Designing a nanobody against a DUF4019 domain-containing protein from Lysobacter

Target sequence: MPGMNISHDAVPHVAALIRAAFRLLEEIDNGRMLDIWERASESARRMVPPQEVATAIVPFRESQGALVSRDWVGARRDPAEPQYLRLTFQSRFAGWVGEEMVTLEQEADGIWRLAGYGVLPADALDA

Starting nanobody: EVQLQASGGGLVQPGGSLRLSCAASGIIFIFYLMSWYRQAPGKQREVVATISLGGNTYYQDSVEGRFTISRDMAKNTVYLQMNSLKPEDTAVYFCNAKLGVWPADNYWGQGTQVTVSS

This is the structural model for those sequences.
């Protein structure tokens, strides 16, 4: 069964989502977690209210120091749950190196919204 | 890889107390919604207590006032303090970590048995 009708040029849909994730990560870098989680998916906001996410995440991100570099390194999808996409970034901060994960959810209006954010320690990368 | 290890179960008399521990590796706690679930024989697994990213706590009605969920960031461990235990609290208890709303980002520990009987 043909699952994806991807042009040979690229996957423009995924590329656009990667760019959106970079913009969300920039907002997190600048301490604006509250603002972006207020526009997260409905399911995400019901799971954790925006103020609680901001209270946890802003001080954590500040403790990592200034961004040095950030590279997109992976994407995960499950054909059984095509409304989700997890994007993974190798991120280097002045005080720390690790993986950032951004989960996006496509809601009924067709718009992809933030649905999860997390960080893993660098030693899990074996690099 | 993510691993959750629950411990601290045992046999206790009604009215007694137990403290369950869930040691986590491969995650950074503040990004996860952490919960304790329990499953009695022949029943569905049910949520007992949850601690959110911001530290707010939520409880099933039947345990509120008797159970307390907490976490220790330095030890990467979630606890369930269970007081005033009743026979109906007898179950296998599991810890759970959720990263966002995608079910594939849910992780489960092995269970620890709690038995309340005289």
């Amino acid at each position: 069964m043909p699952g994806m009708n991807i042009s040979h040029d690229a996957v423009p849909h995924v590329a656009a989502l990667i760019r959106a994730a970079f913009r969300l990560l920039e907002e997190i870098d600048n301490g604006r977690m509250l603002d972006i989680w207020e526009r997260a998916s409905e399911s995400a906001r019901r799971m954790v209210p925006p103020q609680e996410v901001a209270t946890a995440i802003v001080p954590f991100r500040e403790s990592q120091g200034a961004l040095v570099s950030r590279d997109w390194v992976g994407a995960r999808r499950d054909p059984a749950e095509p409304q989700y996409l997890r994007l993974t970034f190798q991120s280097r901060f002045a005080g720390w190196v690790g993986e950032e994960m951004v989960t996006l959810e496509q809601e009924a209006d067709g718009i992809w919204r933030l649905a999860g954010y997390g960080v893993l320690p660098a030693d899990a990368l074996d690099a | 890889e993510v691993q959750l290890q629950a411990s601290g179960g045992g046999l206790v008399q009604p009215g007694g107390s137990l403290r369950l521990s869930c040691a986590a590796s491969g995650i950074i706690f503040i990004f996860y919604l952490m919960s304790w679930y329990r499953q009695a024989p022949g029943k569905q697994r049910e949520v007992v207590a949850t601690i959110s990213l911001g530290g707010n706590t939520y409880y099933q009605d039947s345990v509120e006032g008797r159970f307390t969920i907490s976490r220790d960031m330095a030890k990467n461990t979630v606890y369930l303090q269970m007081n005033s235990l009743k026979p109906e609290d007898t179950a296998v208890y599991f810890c759970n970590a959720k990263l966002g709303v995608w079910p594939a980002d849910n992780y489960w520990g092995q269970g620890t048995q709690v038995t309340v009987s005289s």

The site spans target helices (including M47, E52, I57 and F60), strands (Y84, R86, M101, T103 and A115 to V119) and loops (V48, E81 and P121). At the start, the binder's CDR1 loop mainly covers hydrophobic residues, CDR2 hydrogen-bonds to target E52, and CDR3 lies across the strands. Numbering is sequential along each chain, not by an antibody scheme.

All structures and binding effects here are model predictions, and experiments might show otherwise. Each variant is compared with the template, the best design so far. Substitutions are always in the binder and carry forward only where stated.

1. What does P103D do in CDR3? Prediction: It greatly diminishes binding. The proline rests against target E81 and Y84, but with aspartate the model cannot place the binder reliably. Repulsion between the new negative charge and E81 is a likely cause.

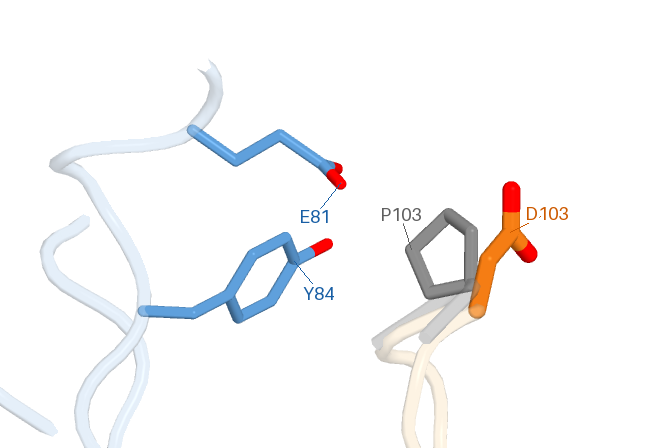
P103D beside target E81 and Y84, with the old side chain gray, the new one orange and target residues blue. In every panel, a dashed line is a polar contact in that particular model; the discussion ignores those that don't recur across predictions.

2. How does Y32H in CDR1 fare? Prediction: Binding is diminished. The tyrosine only grazes target L120, and histidine makes no lasting contact. Binder I28 and I30 gain contacts, but neighboring F31 loses target F60, G118 and V119, so the cost may come from rearranging the loop.

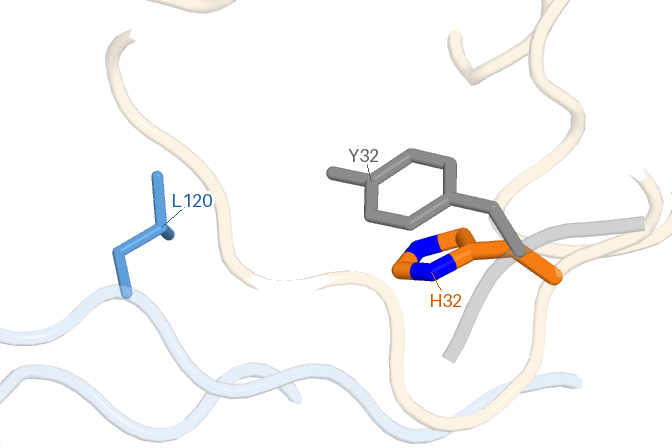
Y32H with target L120.

3. What follows from I28L and L33I in CDR1, with L53I and N56D in CDR2? Prediction: Together they diminish binding. The hydrophobic swaps keep their partners, and binder I53 adds target I57. However, binder N56 hydrogen-bonds to target E52, whereas D56 puts a like charge beside it. That repulsion is the main suspect, though it is not tested alone.

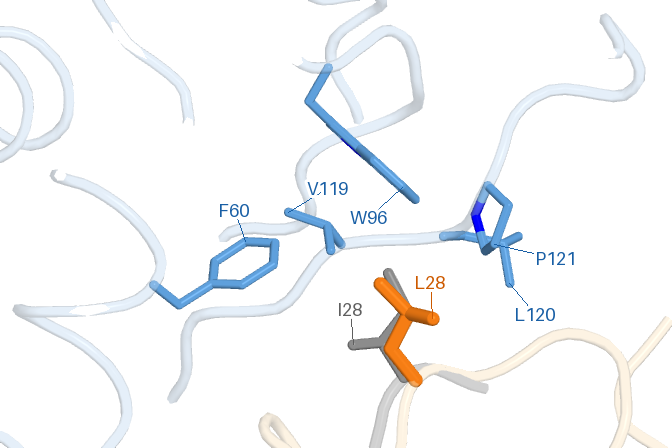
I28L with target F60, W96, V119, L120 and P121.

4. What is the effect of P103R in CDR3? Prediction: This substitution boosts binding. Proline's packing against target E81 and Y84 gives way to a salt bridge with E81. Alongside the aspartate result, this suggests that the acidic edge of the site favors a positive partner. P103R enters the template.

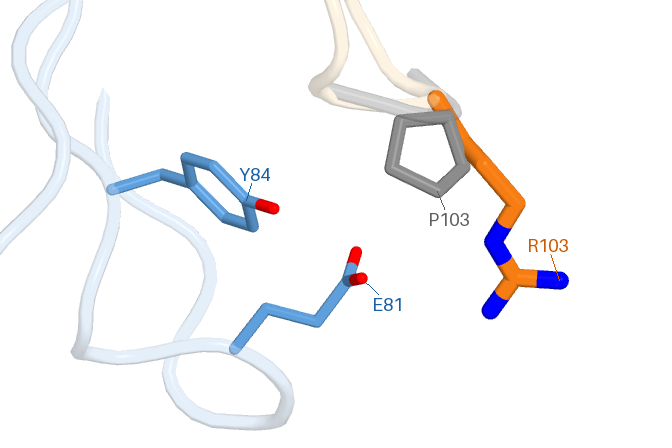
P103R with target E81 and Y84.

5. What happens with W102A in CDR3? Prediction: Binding is essentially unchanged. The tryptophan lies against target R76, R77, Y84, R86 and T103 and hydrogen-bonds to E81, while alanine keeps only Y84. Binder V101 also loses its backbone hydrogen bond to target A115. New backbone hydrogen bonds, from binder L53 to target E52 and binder R103 to target E81, may compensate. The template keeps W102.

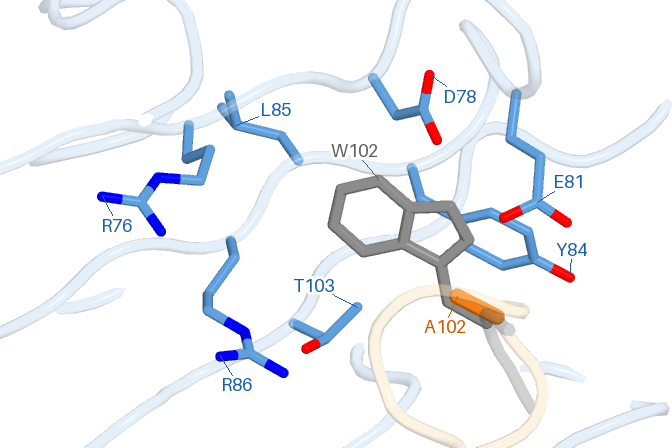
W102A with nearby target residues, including R76, E81, Y84, R86 and T103.

6. How does the design respond to F31L in CDR1? Prediction: Binding stays about level. The phenylalanine sits among target I57, F60, Y117, G118 and V119, yet leucine holds none of them consistently. Binder I27 picks up target L120, and binder L99 loses target Y117. These contacts do not explain why so little changes, and F31 stays.

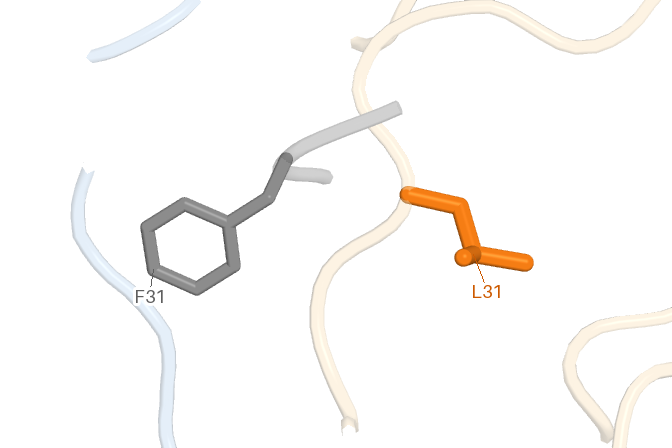
F31L, with the old binder laid onto the new pose and no target residue close enough to draw.

7. What comes of S52N in CDR2, with L99D, V101L and Y107N in CDR3? Prediction: The set sharply diminishes binding. No dependable complex emerges. In the template, binder S52 hydrogen-bonds to target E52, binder Y107 skims target R86, and binder V101 nestles among target S43, A44, M47 and Y84. Binder L99 covers target M101, Y117 and G118, a largely nonpolar surface where aspartate would plausibly be costly, but no single substitution can be blamed.

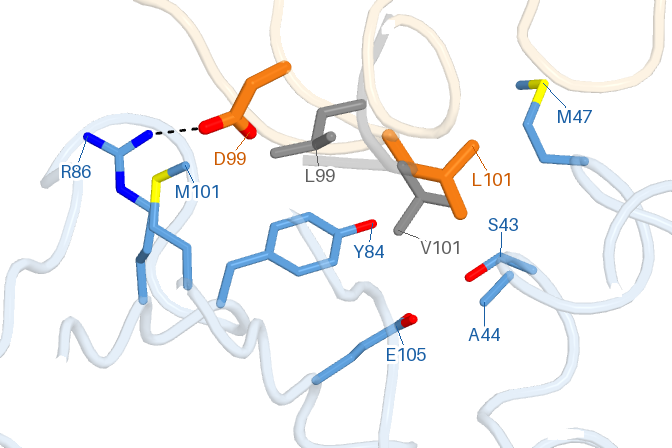
V101L and L99D with nearby target residues, including S43, A44, M47, Y84 and M101.

8. What does I28F do in CDR1? Prediction: It gives binding a boost. Isoleucine fits against target F60, V119 and P121, while phenylalanine merely brushes V119 and L120. Elsewhere, binder Y32 gains target W37 and M47 and binder I30 gains target I57, although binder F31 loses target I57, F60 and Y117. Any benefit seems to come from reseating the loop rather than from the new ring's own contacts. I28F joins the template.

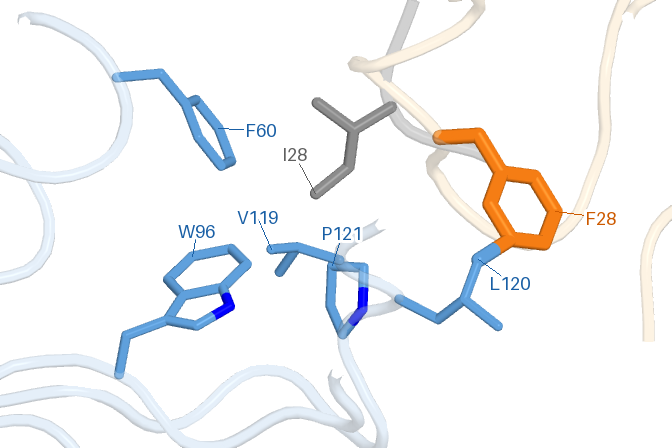
I28F with target F60, W96, V119, L120 and P121.

9. How does W102A fare with F28 in the template? Prediction: This time it diminishes binding. Alanine again keeps only target Y84 from the tryptophan's broad footprint. CDR1 also changes: binder Y32 leaves target W37 and M47, and binder I30 trades target I57 for A56. The arrangement that came with F28 may depend on W102, which would explain why the same substitution behaves differently in the two templates.

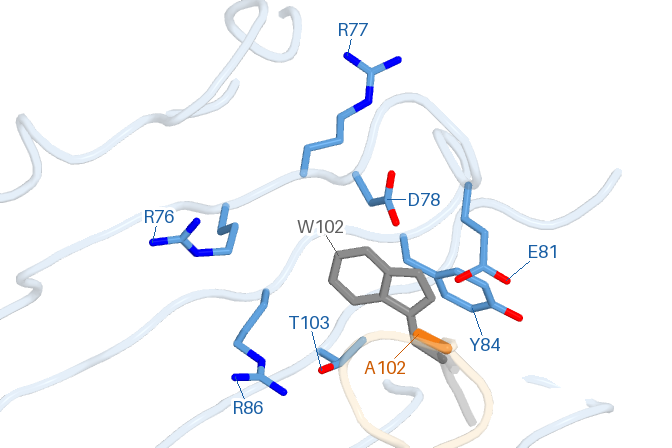
W102A with nearby target residues, including R76, R77, E81, Y84 and R86.

10. What is the effect of D105G in CDR3? Prediction: Binding is greatly diminished. The aspartate forms a salt bridge with target R86 and a hydrogen bond to target T103. Glycine can supply neither side-chain interaction, and the binder's position becomes uncertain. The aspartate probably anchors CDR3, and glycine's flexibility may add to the loss.

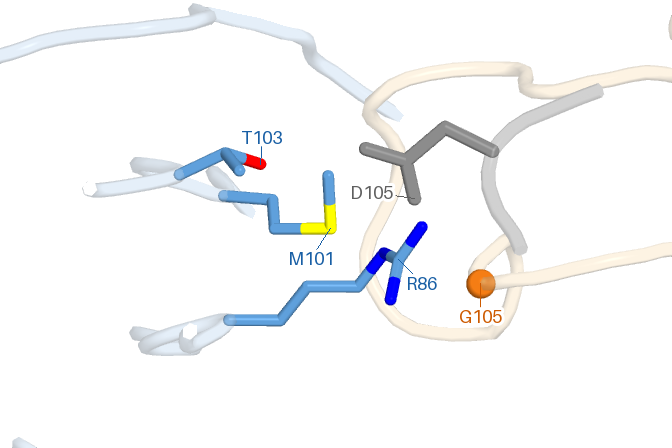
D105G with target R86, M101 and T103.

11. What happens with W102S in CDR3? Prediction: Serine diminishes binding by a wide margin. Like alanine, it retains only target Y84, and binder Y32 again loses target W37 and M47. Here the binder also shifts on the target. A polar hydroxyl may suit the aromatic Y84 less well than alanine's methyl group does.

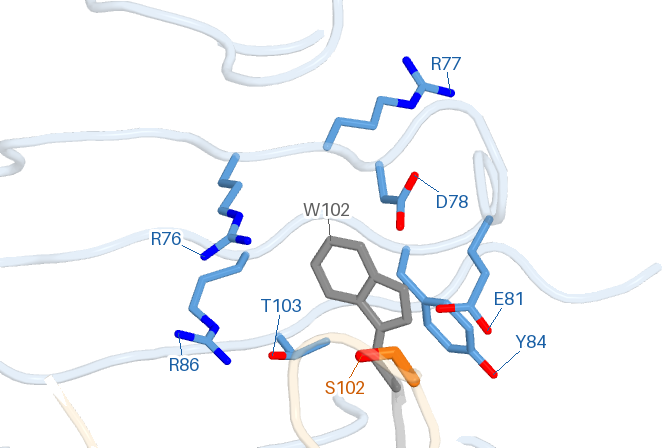
W102S with nearby target residues, including R76, R77, E81, Y84 and R86.

12. How does L33M in CDR1 affect the design? Prediction: It strongly diminishes binding. Leucine touches target M47 and V48, but methionine reaches only M47. Binder L53 takes over target V48, and binder V101 loses its packing against target A115. A branched side chain may fit better than a flexible, linear one, though these modest changes hardly account for so large a drop.

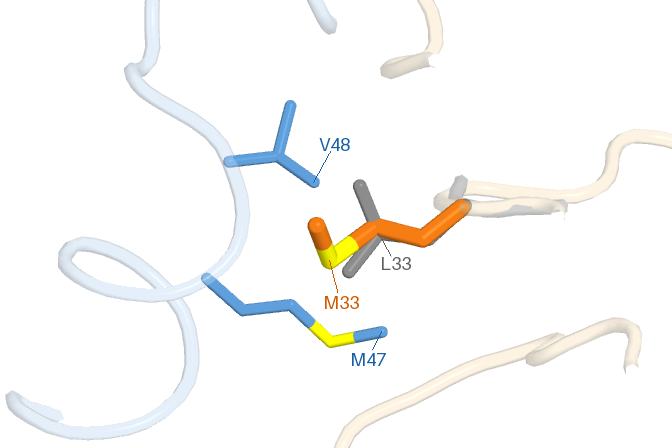
L33M with target M47 and V48.

13. What follows from G26P in CDR1, S52G in CDR2, and L99Y and R103L in CDR3? Prediction: Binding is severely diminished. The model finds no trustworthy arrangement. The set removes the binder side chains that hydrogen-bond to target E52 and form a salt bridge with target E81. It also puts a rigid proline near target P121 and a bulky tyrosine near target G116, Y117 and L120. Losing both polar links could matter, but the effects cannot be separated.

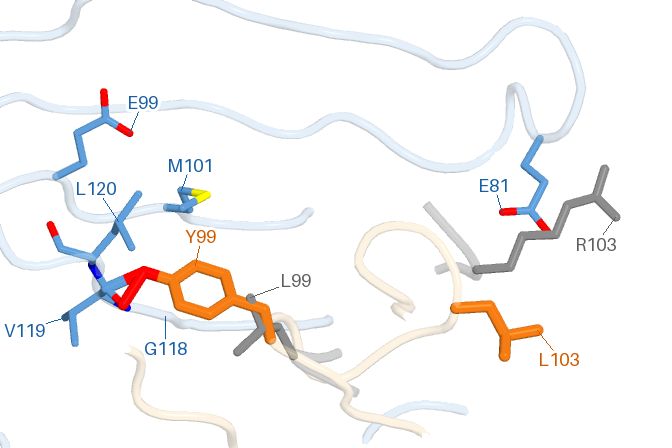
L99Y and R103L with nearby target residues, including E81, M101, G118, V119 and L120.

14. What comes of F28M and F29D in CDR1, with L53N and G54D in CDR2? Prediction: The combination diminishes binding heavily. The binder adopts a different orientation, with M28, D29 and N53 making no lasting contact. Binder L53 had covered target V53 and A56, and binder G54 had made a backbone hydrogen bond to target E52, whereas D54 just grazes target F60. Lost hydrophobic packing and added negative charge near E52 may both contribute.

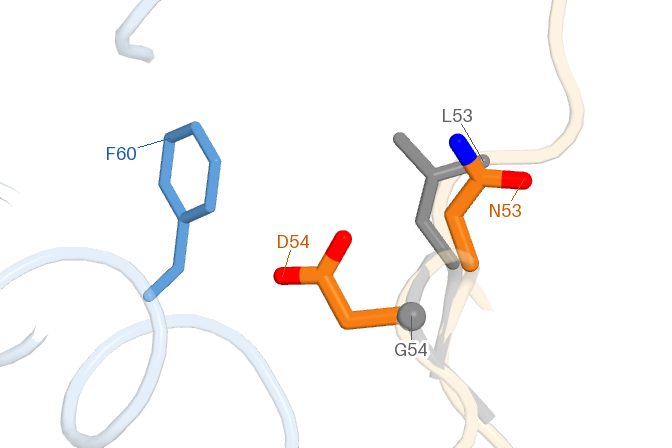
L53N and G54D with target F60, with the old binder laid onto the new pose.

15. What does F28I in CDR1 do together with G100S, V101P and W102A in CDR3? Prediction: Binding gets a boost. Binder S100 meets target T103, and binder P101 keeps valine's packing with target S43, A44, M47 and A115, though not its Y84 contact or backbone hydrogen bond. Binder A102 touches target Y84. With the original I28 restored, binder F31 regains target I57 and F60, while binder Y32 lets go of target W37 and M47. Proline may stiffen CDR3, and A102 has already been tolerated alongside I28, but credit belongs to the group. All four enter the template.

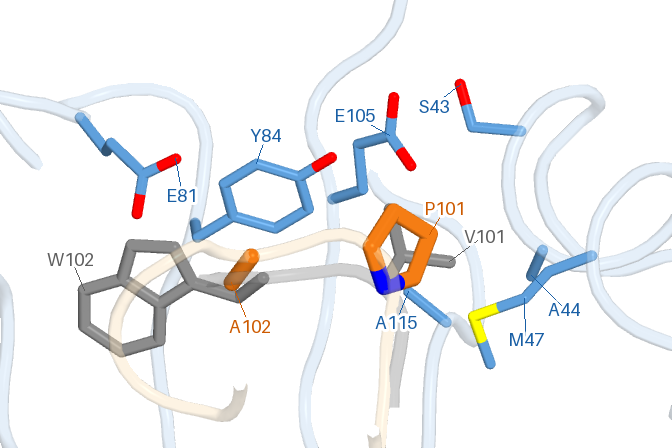
V101P and W102A with nearby target residues, including S43, A44, M47, Y84 and A115.

16. How do F31I in CDR1 and G54W in CDR2 fare together? Prediction: The pair greatly diminishes binding. Binder I31 keeps target I57 and Y117 and adds V53, but gives up F60, G118 and V119. Binder W54 presses against target E52, while neighboring L53 loses target V48 and V53. Since F31L was tolerated earlier, crowding by tryptophan is a reasonable suspect, although neither substitution is tested alone.

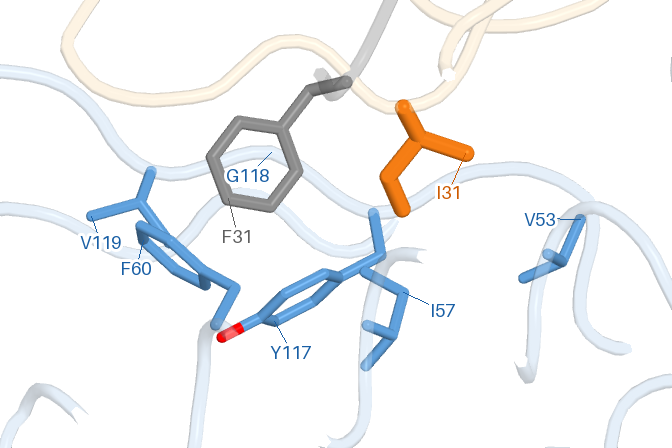
F31I with target V53, I57, F60, Y117, G118 and V119.

17. What is the effect of G54P and Y58W in CDR2? Prediction: Together they boost binding. Glycine only skims target E52 and A56, whereas proline settles against E52, T55 and A56. Binder Y58 had hydrogen-bonded to target E52, and W58 makes no persistent contact. The contacts point to the compact, rigid proline as the likelier source of the gain, without proving it. Both substitutions are kept.

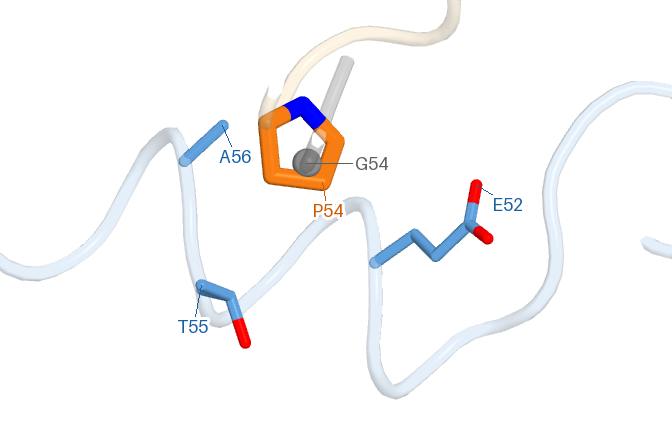
G54P with target E52, T55 and A56.

Variant 17 is the best design overall, predicted to bind far better than the start, with a confidently modelled interface. It carries G54P, Y58W, G100S, V101P, W102A and P103R.

Final nanobody: EVQLQASGGGLVQPGGSLRLSCAASGIIFIFYLMSWYRQAPGKQREVVATISLPGNTWYQDSVEGRFTISRDMAKNTVYLQMNSLKPEDTAVYFCNAKLSPARADNYWGQGTQVTVSS

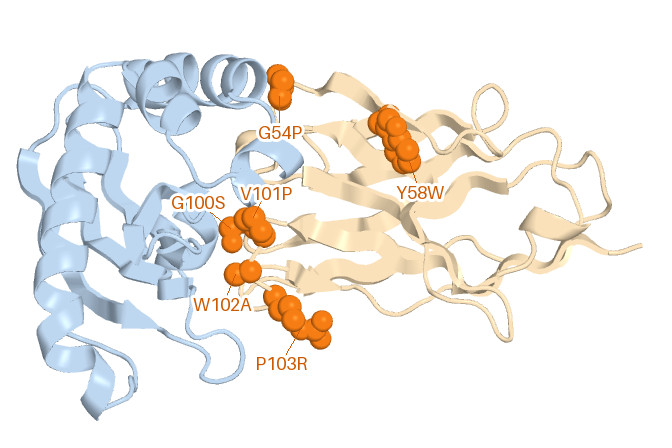
The whole final complex, with the target pale blue, the binder pale orange and side chains that differ from the start as orange spheres.

What does this target want from a binder? The predictions favor polar anchors around a hydrophobic core. The clearest anchor is an aspartate at binder 105, facing target R86 and T103. Arginine is favored at binder 103 beside target E81, although in the final model it engages E81 through packing and its backbone rather than a salt bridge. Binder S52 and N56 offer neutral hydrogen-bonding groups to target E52.

In the core, binder I28, I30 and F31 cover the patch around target F60 and V119, with some latitude at 28 and 31. Leucines at binder 53 and 99 meet target V48 and V53, and target M101 and Y117, respectively. Prolines fit at binder 54 and 101, against the target's helices, though both are tested only in combinations. Binder 102 can be tryptophan, or alanine when position 28 is isoleucine.

The predictions argue against aspartate at binder 103, glycine at 105, serine at 102, methionine at 33 and histidine at 32. Less certainly, since the evidence comes from grouped substitutions, they disfavor negative charge near target E52, polar replacements for binder L53 and L99, and a bulky residue at binder 54.